A nanobody against an MTH1187 family thiamine-binding protein

The target, from a Gemmatimonadota bacterium and possibly one domain of the full protein: MLFNVTMIPIGAGDNLTEPIAAVVRRIADSGLSYQLTGTSTLIEGEWREVMPLLEACVNELAERHPRVYASITIDHHPGKTDRIREAVQNVEEALGREVRTEP

The starting nanobody: EVQLAESGGGLVEPGGSLRLSCAASGRIFFIYYMGWGRQAPGKQRELVATIFFDGFIIYVDSVKGRFTISRDNAKNTVYLQMNSLKPEDTAVYYCNAVFVTSGGDYYESWGQGTQVTVSS

Backbone model:
Amino acid sequence: MLFNVTMIPIGAGDNLTEPIAAVVRRIADSGLSYQLTGTSTLIEGEWREVMPLLEACVNELAERHPRVYASITIDHHPGKTDRIREAVQNVEEALGREVRTEP
Amino acid sequence: EVQLAESGGGLVEPGGSLRLSCAASGRIFFIYYMGWGRQAPGKQRELVATIFFDGFIIYVDSVKGRFTISRDNAKNTVYLQMNSLKPEDTAVYYCNAVFVTSGGDYYESWGQGTQVTVSS
């Protein structure tokens, strides 16, 4: 499954970069395939792997923010995996160099 | 630096209407939400209406059916149409946004506020 995730902490400060970086670090430490976009995070994995991770991310933000808004969209294509890596690899082949896929 | 500029406040009779506007300007890469809070004298600030990047809208119960939030993404502007105004709607109304700058930093910002007064 491919998950497109945006999490927005609300109501506890003017600088949100550190809380958002902490969420990204948790996703990175999970061992799941992921990619930051300019506005969201793509995660590839099974429902039972990804949804507990996302719950933990929401709970971490909620420790310091009175409100968290999360948007999650799912593209499920049975029998297809590694879709994030394949997209990056195709661009790297076109460019003739390695492309940075993490912050 | 990102600035939020509110306009459209004023004095109106009960049952009247006002339209508030808030324009965001500066080095903005993406706006995650824009919305409105209000603070009446002697009370805590409350969120009134929010429109998120994906089009989801939330209102506080006391304004449902009377207030409508909308946006113009090309202008980074949010509007609050306030109909059937009541004396209890009297407050300073603040624009609020969460965004990421072109430099990659994330902020929540509030405007300076616009006064709305509903009295006969």

The site on the target spans strand residues Thr6, Ile8, Pro9, Ile10, Arg67, Tyr69 and Ser71, loop residues Gly11 to Asn15, Gly38 and Thr39, and helical residues Leu16, Thr17 and Ile20. The nanobody meets it with its three binding loops, CDR1, CDR2 and CDR3. Numbering runs sequentially along each chain and follows no antibody scheme.

None of these binders has been made or tested, so every structure and binding effect here is a prediction. Each round changes one nanobody residue in the running best, which at first is the starting sequence.

Q: Is predicted binding diminished by changing phenylalanine 53 to asparagine?

A: Yes, greatly. In CDR2, Phe53 lies against the target's Thr6, Ile8 and Ser71. The asparagine variant has no reliable modelled placement, so its contacts are unknown. A small polar amide is probably a poor substitute for a broad ring on this strand surface.

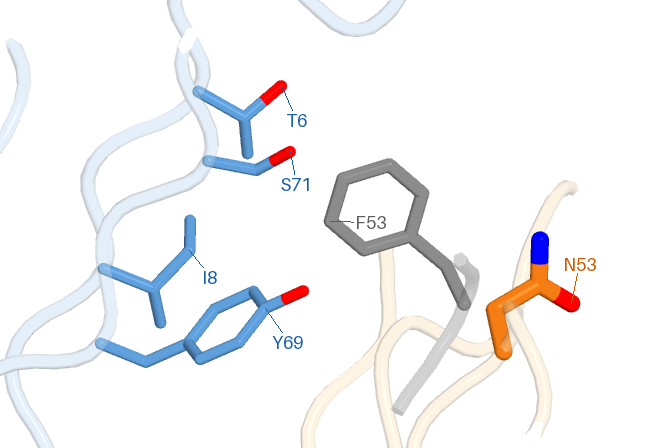
Phenylalanine 53 to asparagine near target Thr6, Ile8, Tyr69 and Ser71, with the old side chain gray, the new one orange and target residues blue. Here and below, any dashes link polar atoms that lie close in one sampled model; the text goes by what most predictions agree on, which may be fewer bonds.

Q: What is the predicted verdict on phenylalanine 30 to tyrosine?

A: Neutral. Either ring rests on the target's Thr39 from CDR1, and the added hydroxyl finds no new partner. The running best keeps phenylalanine.

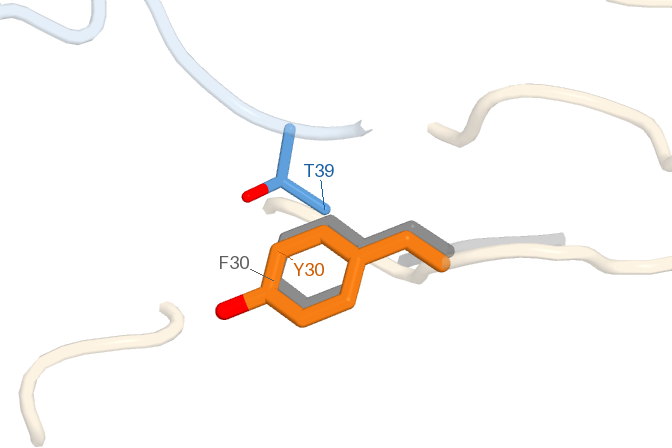
Phenylalanine 30 to tyrosine, beside target Thr39.

Q: Is binding expected to be tighter or looser after aspartate 105 to serine?

A: Neither, really. In CDR3, Asp105 hydrogen-bonds to the target's Thr17, which the shorter serine only grazes. That bond seems to be worth little, perhaps because water can satisfy the same groups. Aspartate stays.

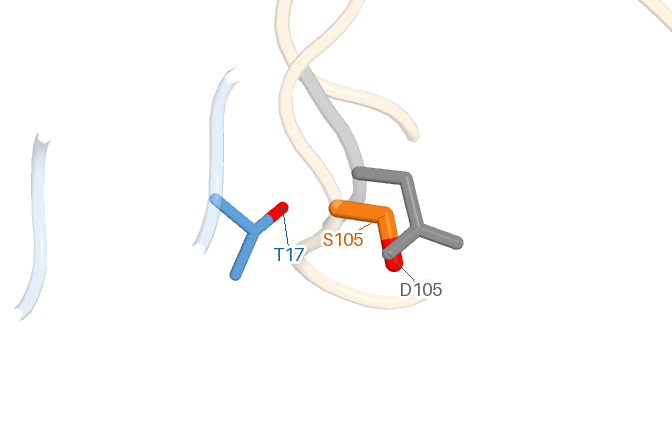
Aspartate 105 to serine, beside target Thr17.

Q: Does phenylalanine 53 to serine give a stronger predicted binder than the running best, or a weaker one?

A: A weaker one. The ring that covers the target's Thr6, Ile8 and Ser71 is gone, and again the complex cannot be modelled with confidence. Both small polar replacements suggest that this position needs nonpolar bulk.

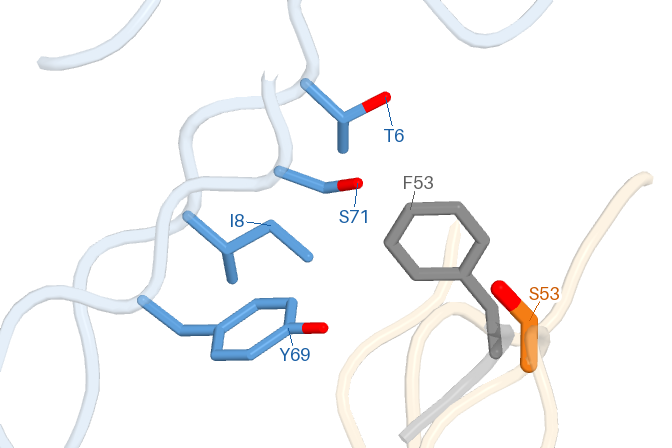
Phenylalanine 53 to serine, near target Thr6, Ile8, Tyr69 and Ser71.

Q: Does tyrosine 33 to phenylalanine diminish predicted binding?

A: No, it enhances it, and this variant becomes the running best. Both rings reach from CDR1 to the target's Ile8 and Ile10, so the contacts alone do not explain the gain. Isoleucine side chains offer a hydroxyl no partner, and removing it may spare the cost of burying a polar group.

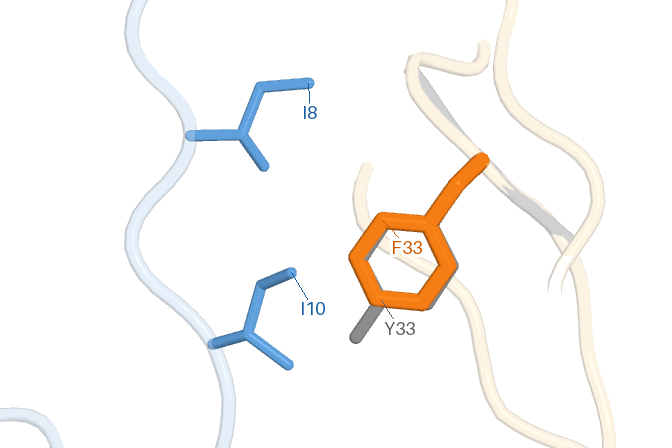
Tyrosine 33 to phenylalanine, beside target Ile8 and Ile10.

Q: What is the computed verdict on tyrosine 106 to asparagine?

A: Detrimental. In CDR3, Tyr106 lies against the target's Leu16, Thr17 and Ile20, while its backbone hydrogen-bonds to Thr17 and to the backbone of Leu16. Asparagine keeps the Leu16 and Ile20 contacts but loses Thr17, probably covering less of the helix. The nanobody's Tyr32 also loses its hydrogen bond to the target's Thr39 backbone, and Asp105 its bond to Thr17.

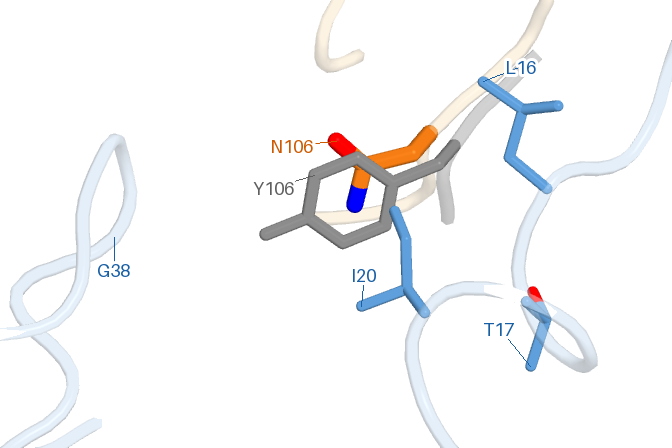
Tyrosine 106 to asparagine, near target Leu16, Thr17, Ile20 and Gly38.

Q: Is modelled binding tighter or looser after tyrosine 106 to arginine?

A: Looser. Arginine keeps the backbone bond to the target's Leu16, touches Ile20 and gains a hydrogen bond to the Gly38 backbone. However, it no longer nestles against Leu16 or Thr17, and the nanobody's Asp105 again lets go of Thr17. The new polar link apparently cannot make up for the ring's fit.

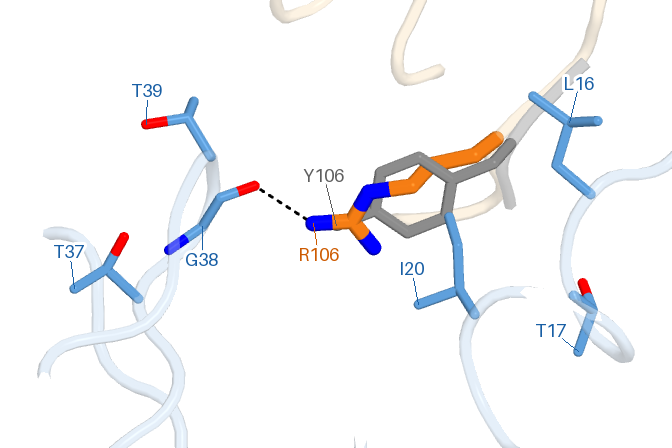
Tyrosine 106 to arginine, near target Leu16, Thr17, Ile20 and Gly38.

Q: Which better describes the tyrosine 107 to aspartate variant: a stronger predicted binder, or a weaker one?

A: A weaker one. In the running best, this CDR3 ring leans on the target's Asn15. Aspartate only brushes Asp14, Asn15 and Leu16, and the bond from the nanobody's Asp105 to Thr17 disappears. Lost surface may be responsible, as may a negative charge placed near the target's Asp14.

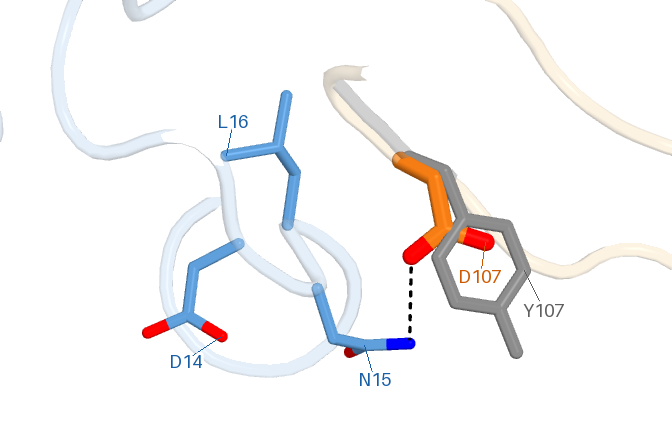
Tyrosine 107 to aspartate, near target Asp14, Asn15 and Leu16.

Q: Is predicted binding diminished in the phenylalanine 52 to leucine variant?

A: Yes, severely. In CDR2, Phe52 spans the target's Ile10 and Tyr69, whereas leucine reaches only Tyr69. The nanobody's Asp105 also loses its bond to Thr17. Leucine is nonpolar too, so its shorter, branched shape is the likelier problem.

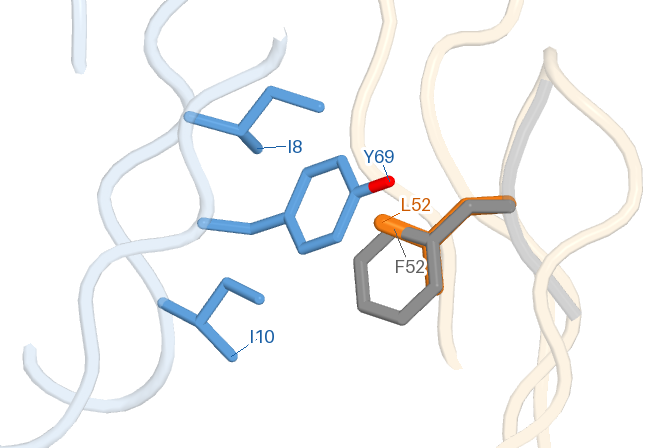
Phenylalanine 52 to leucine, near target Ile8, Ile10 and Tyr69.

Q: What is the predicted verdict on aspartate 54 to phenylalanine?

A: Strongly detrimental. In CDR2, Asp54 hydrogen-bonds to the target's Tyr69 and Ser71, whose hydroxyls suit a carboxylate. The variant yields no trustworthy arrangement on the target, plausibly because a phenyl ring cannot make those bonds and needs more room.

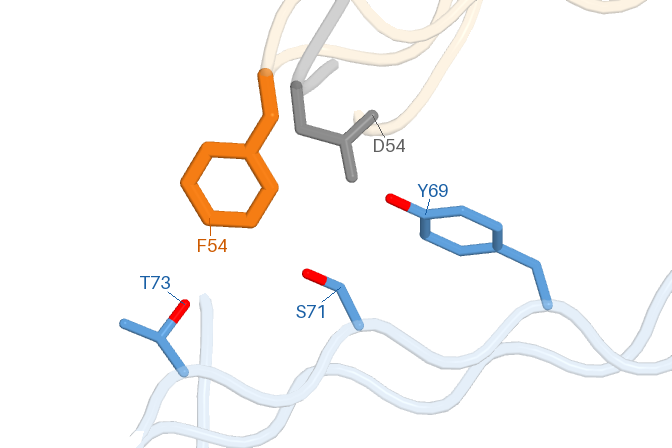
Aspartate 54 to phenylalanine, near target Tyr69, Ser71 and Thr73.

Q: Should binding be tighter or looser, by prediction, after tyrosine 106 to leucine?

A: Looser. Leucine preserves the contacts with the target's Leu16 and Ile20, including the backbone bond to Leu16. Both this position and the nanobody's Asp105 lose hold of Thr17. Being hydrophobic is seemingly not enough here.

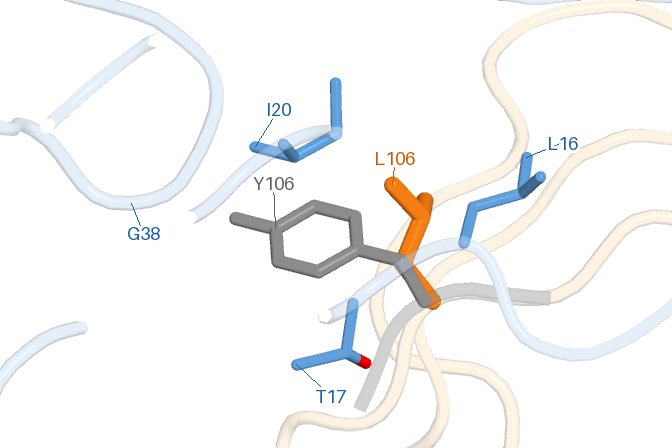
Tyrosine 106 to leucine, near target Leu16, Thr17, Ile20 and Gly38.

Q: Is the valine 100 to lysine variant computed to be a stronger binder than the running best, or a weaker one?

A: A stronger one, and it becomes the running best, retaining Phe33. In CDR3, Val100 has no consistent contact with the target. Lysine hydrogen-bonds to the backbone of the target's Gly38, its long chain presumably bringing an amino group to the carbonyl. No existing contact is given up for it.

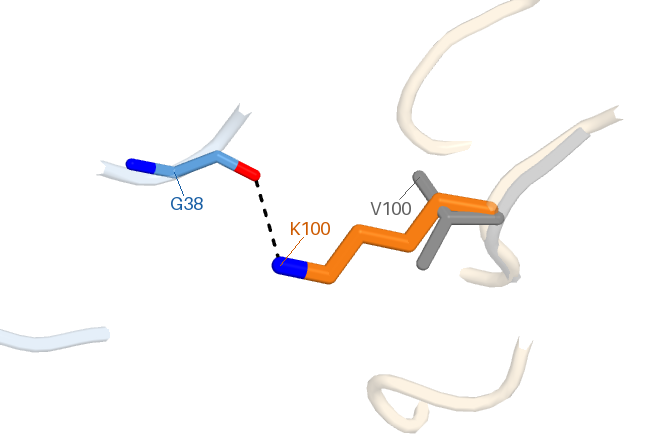
Valine 100 to lysine, beside target Gly38.

Q: With Lys100 in the nanobody, does phenylalanine 52 to leucine diminish predicted binding?

A: Yes, clearly, though less drastically than before. Leucine again keeps the target's Tyr69 and misses Ile10. The nanobody's Asp54 no longer sits as snugly against Tyr69, while its Tyr32 settles against the target's Thr39. Leucine still appears to fit poorly.

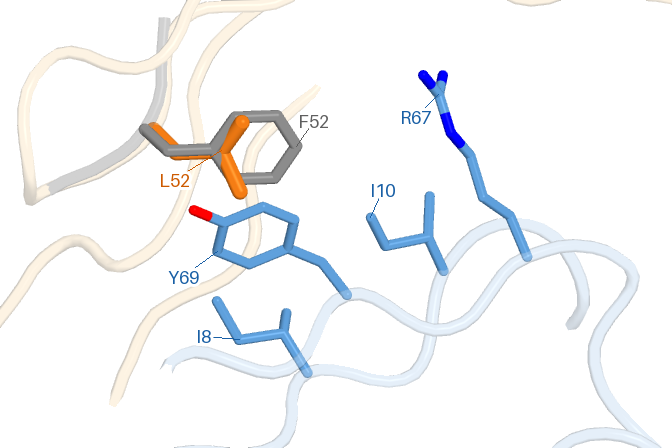
Phenylalanine 52 to leucine, near target Ile8, Ile10, Arg67 and Tyr69.

Q: What is the modelled verdict on phenylalanine 33 to tryptophan?

A: Highly detrimental. Tryptophan keeps contact with the target's Ile10 but loses Ile8, and the nanobody's Phe53 comes away from Ile8 too. The larger, rigid ring system probably crowds this spot and disturbs its neighbours.

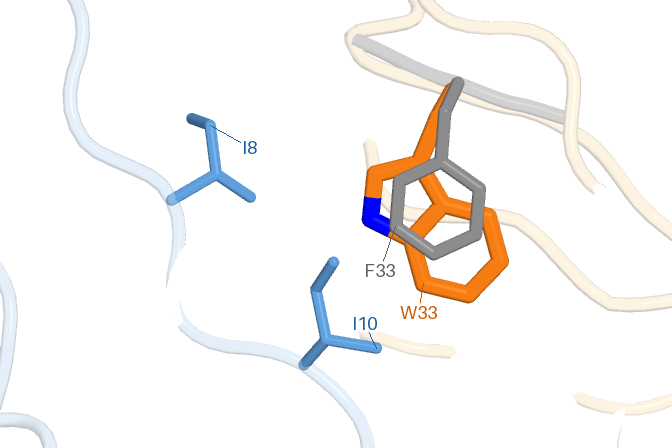
Phenylalanine 33 to tryptophan, beside target Ile8 and Ile10.

Q: Is predicted binding tighter or looser after phenylalanine 33 to methionine?

A: Tighter, so Met33 joins Lys100 in the running best. Like tryptophan, methionine touches the target's Ile10 and gives up Ile8, so that loss alone cannot decide the outcome. Here the nanobody's Phe53 stays on Ile8, and its Thr50 gains a hydrogen bond to the target's Arg67. A slim, flexible nonpolar chain may let the surrounding residues settle more closely.

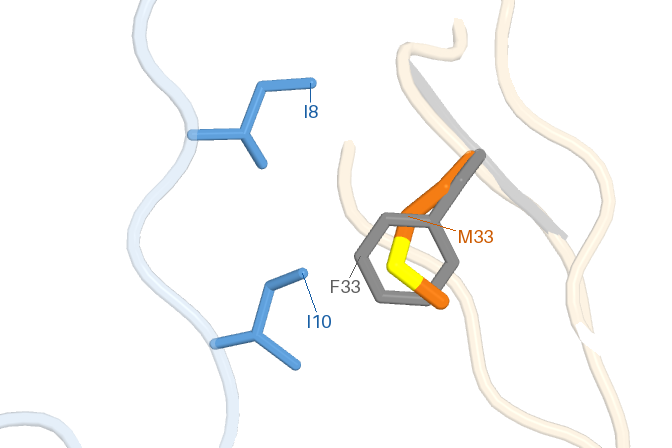
Phenylalanine 33 to methionine, beside target Ile8 and Ile10.

Q: Does aspartate 105 to methionine make a stronger predicted binder, or a weaker one?

A: Neither; it is predicted to bind about equally. Methionine rests against the target's Thr17 instead of hydrogen-bonding to it, and the nanobody's Tyr32 gains contact with the target's Thr39. As with serine, the position appears tolerant. Aspartate is retained.

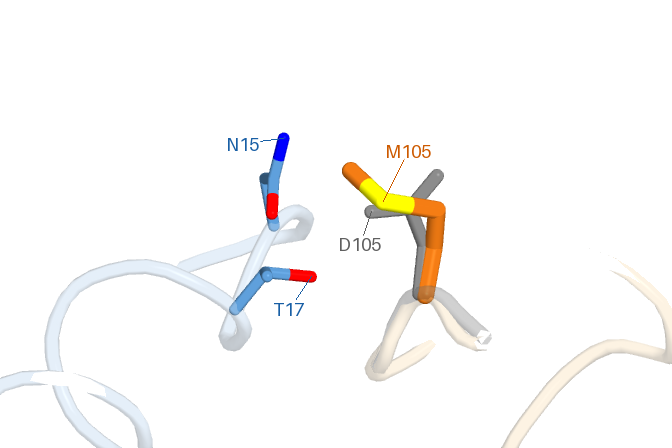
Aspartate 105 to methionine, near target Asn15 and Thr17.

Q: Is computed binding diminished by phenylalanine 52 to methionine?

A: No, it is about the same, and phenylalanine stays. Methionine touches the target's Tyr69 but not Ile10, while the nanobody's Tyr32 picks up the target's Thr39. Leucine also loses Ile10, so these contacts do not explain the difference. Methionine's flexibility may help, as may Met33, which is absent from both leucine variants.

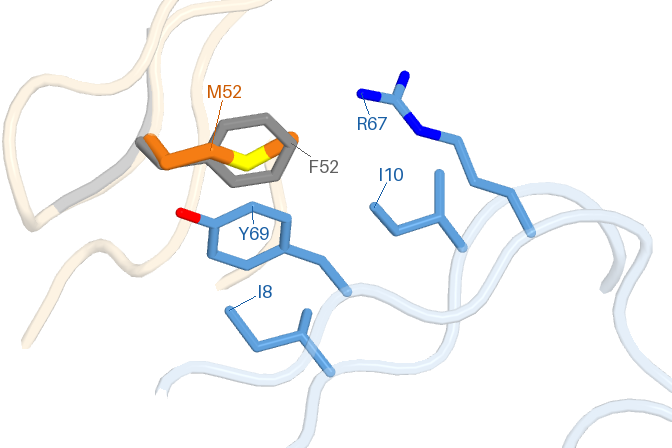
Phenylalanine 52 to methionine, near target Ile8, Ile10, Arg67 and Tyr69.

Q: With Met33 and Lys100 in the nanobody, what is the predicted verdict on tyrosine 106 to leucine?

A: Detrimental, and tyrosine stays. This time the backbone bonds to the target's Leu16 and Thr17 both survive, as do the contacts with Leu16 and Ile20, and the nanobody's Tyr32 gains the target's Thr39. What goes is the close fit against Thr17. Every replacement here shares that loss, which points to the ring's coverage of the helix as its main contribution.

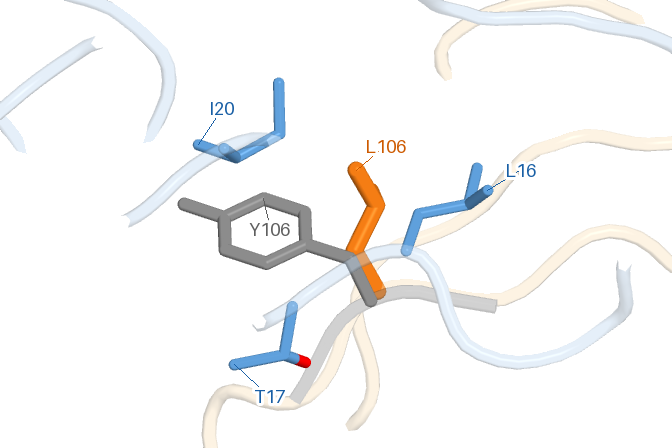
Tyrosine 106 to leucine, near target Leu16, Thr17 and Ile20.

Q: Which design is best overall?

A: The one carrying tyrosine 33 to methionine, reached by way of phenylalanine, and valine 100 to lysine. It is predicted to bind far better than the starting nanobody, although confidence in its modelled interface is only moderate.

Its sequence: EVQLAESGGGLVEPGGSLRLSCAASGRIFFIYMMGWGRQAPGKQRELVATIFFDGFIIYVDSVKGRFTISRDNAKNTVYLQMNSLKPEDTAVYYCNAVFKTSGGDYYESWGQGTQVTVSS

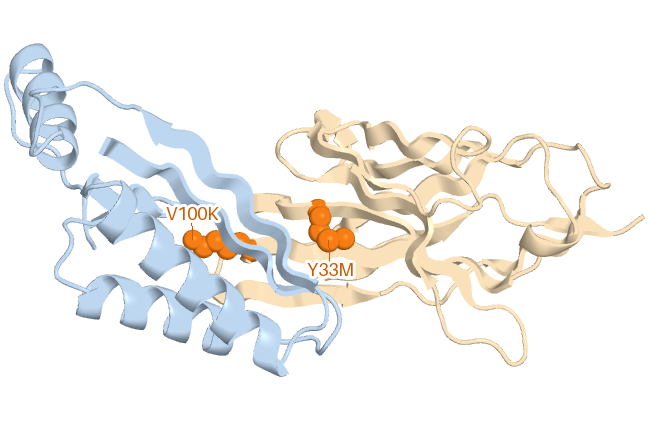
The final complex, with the target pale blue, the nanobody pale orange and the changed side chains, Met33 and Lys100, as orange spheres.

Q: What does this target want from a binder?

A: The predictions favor a closely fitted nonpolar cover for the target's strands. That means phenylalanine at nanobody position 53, over Thr6, Ile8 and Ser71, and a slim methionine at 33, against Ile10. Position 52, beside the target's Tyr69, takes phenylalanine or, with Met33 present, methionine. In CDR3, they favor tyrosine at 106 across the target's Leu16, Thr17 and Ile20, and tyrosine at 107 along the Asp14 and Asn15 loop.

The favored polar links are the nanobody's Asp54 to the target's Tyr69 and Ser71, and its Lys100 to the Gly38 backbone. Nanobody position 105 tolerates varied chemistry, and 30 accepts either ring tried. The nanobody's Tyr32, Phe56, Val98 and Glu108 also contact the target, but their importance is untested.

In the nanobody, the predictions argue against small polar residues at 53, tryptophan at 33, leucine at 52, phenylalanine at 54, aspartate at 107, and trading the ring at 106 for asparagine, arginine or leucine.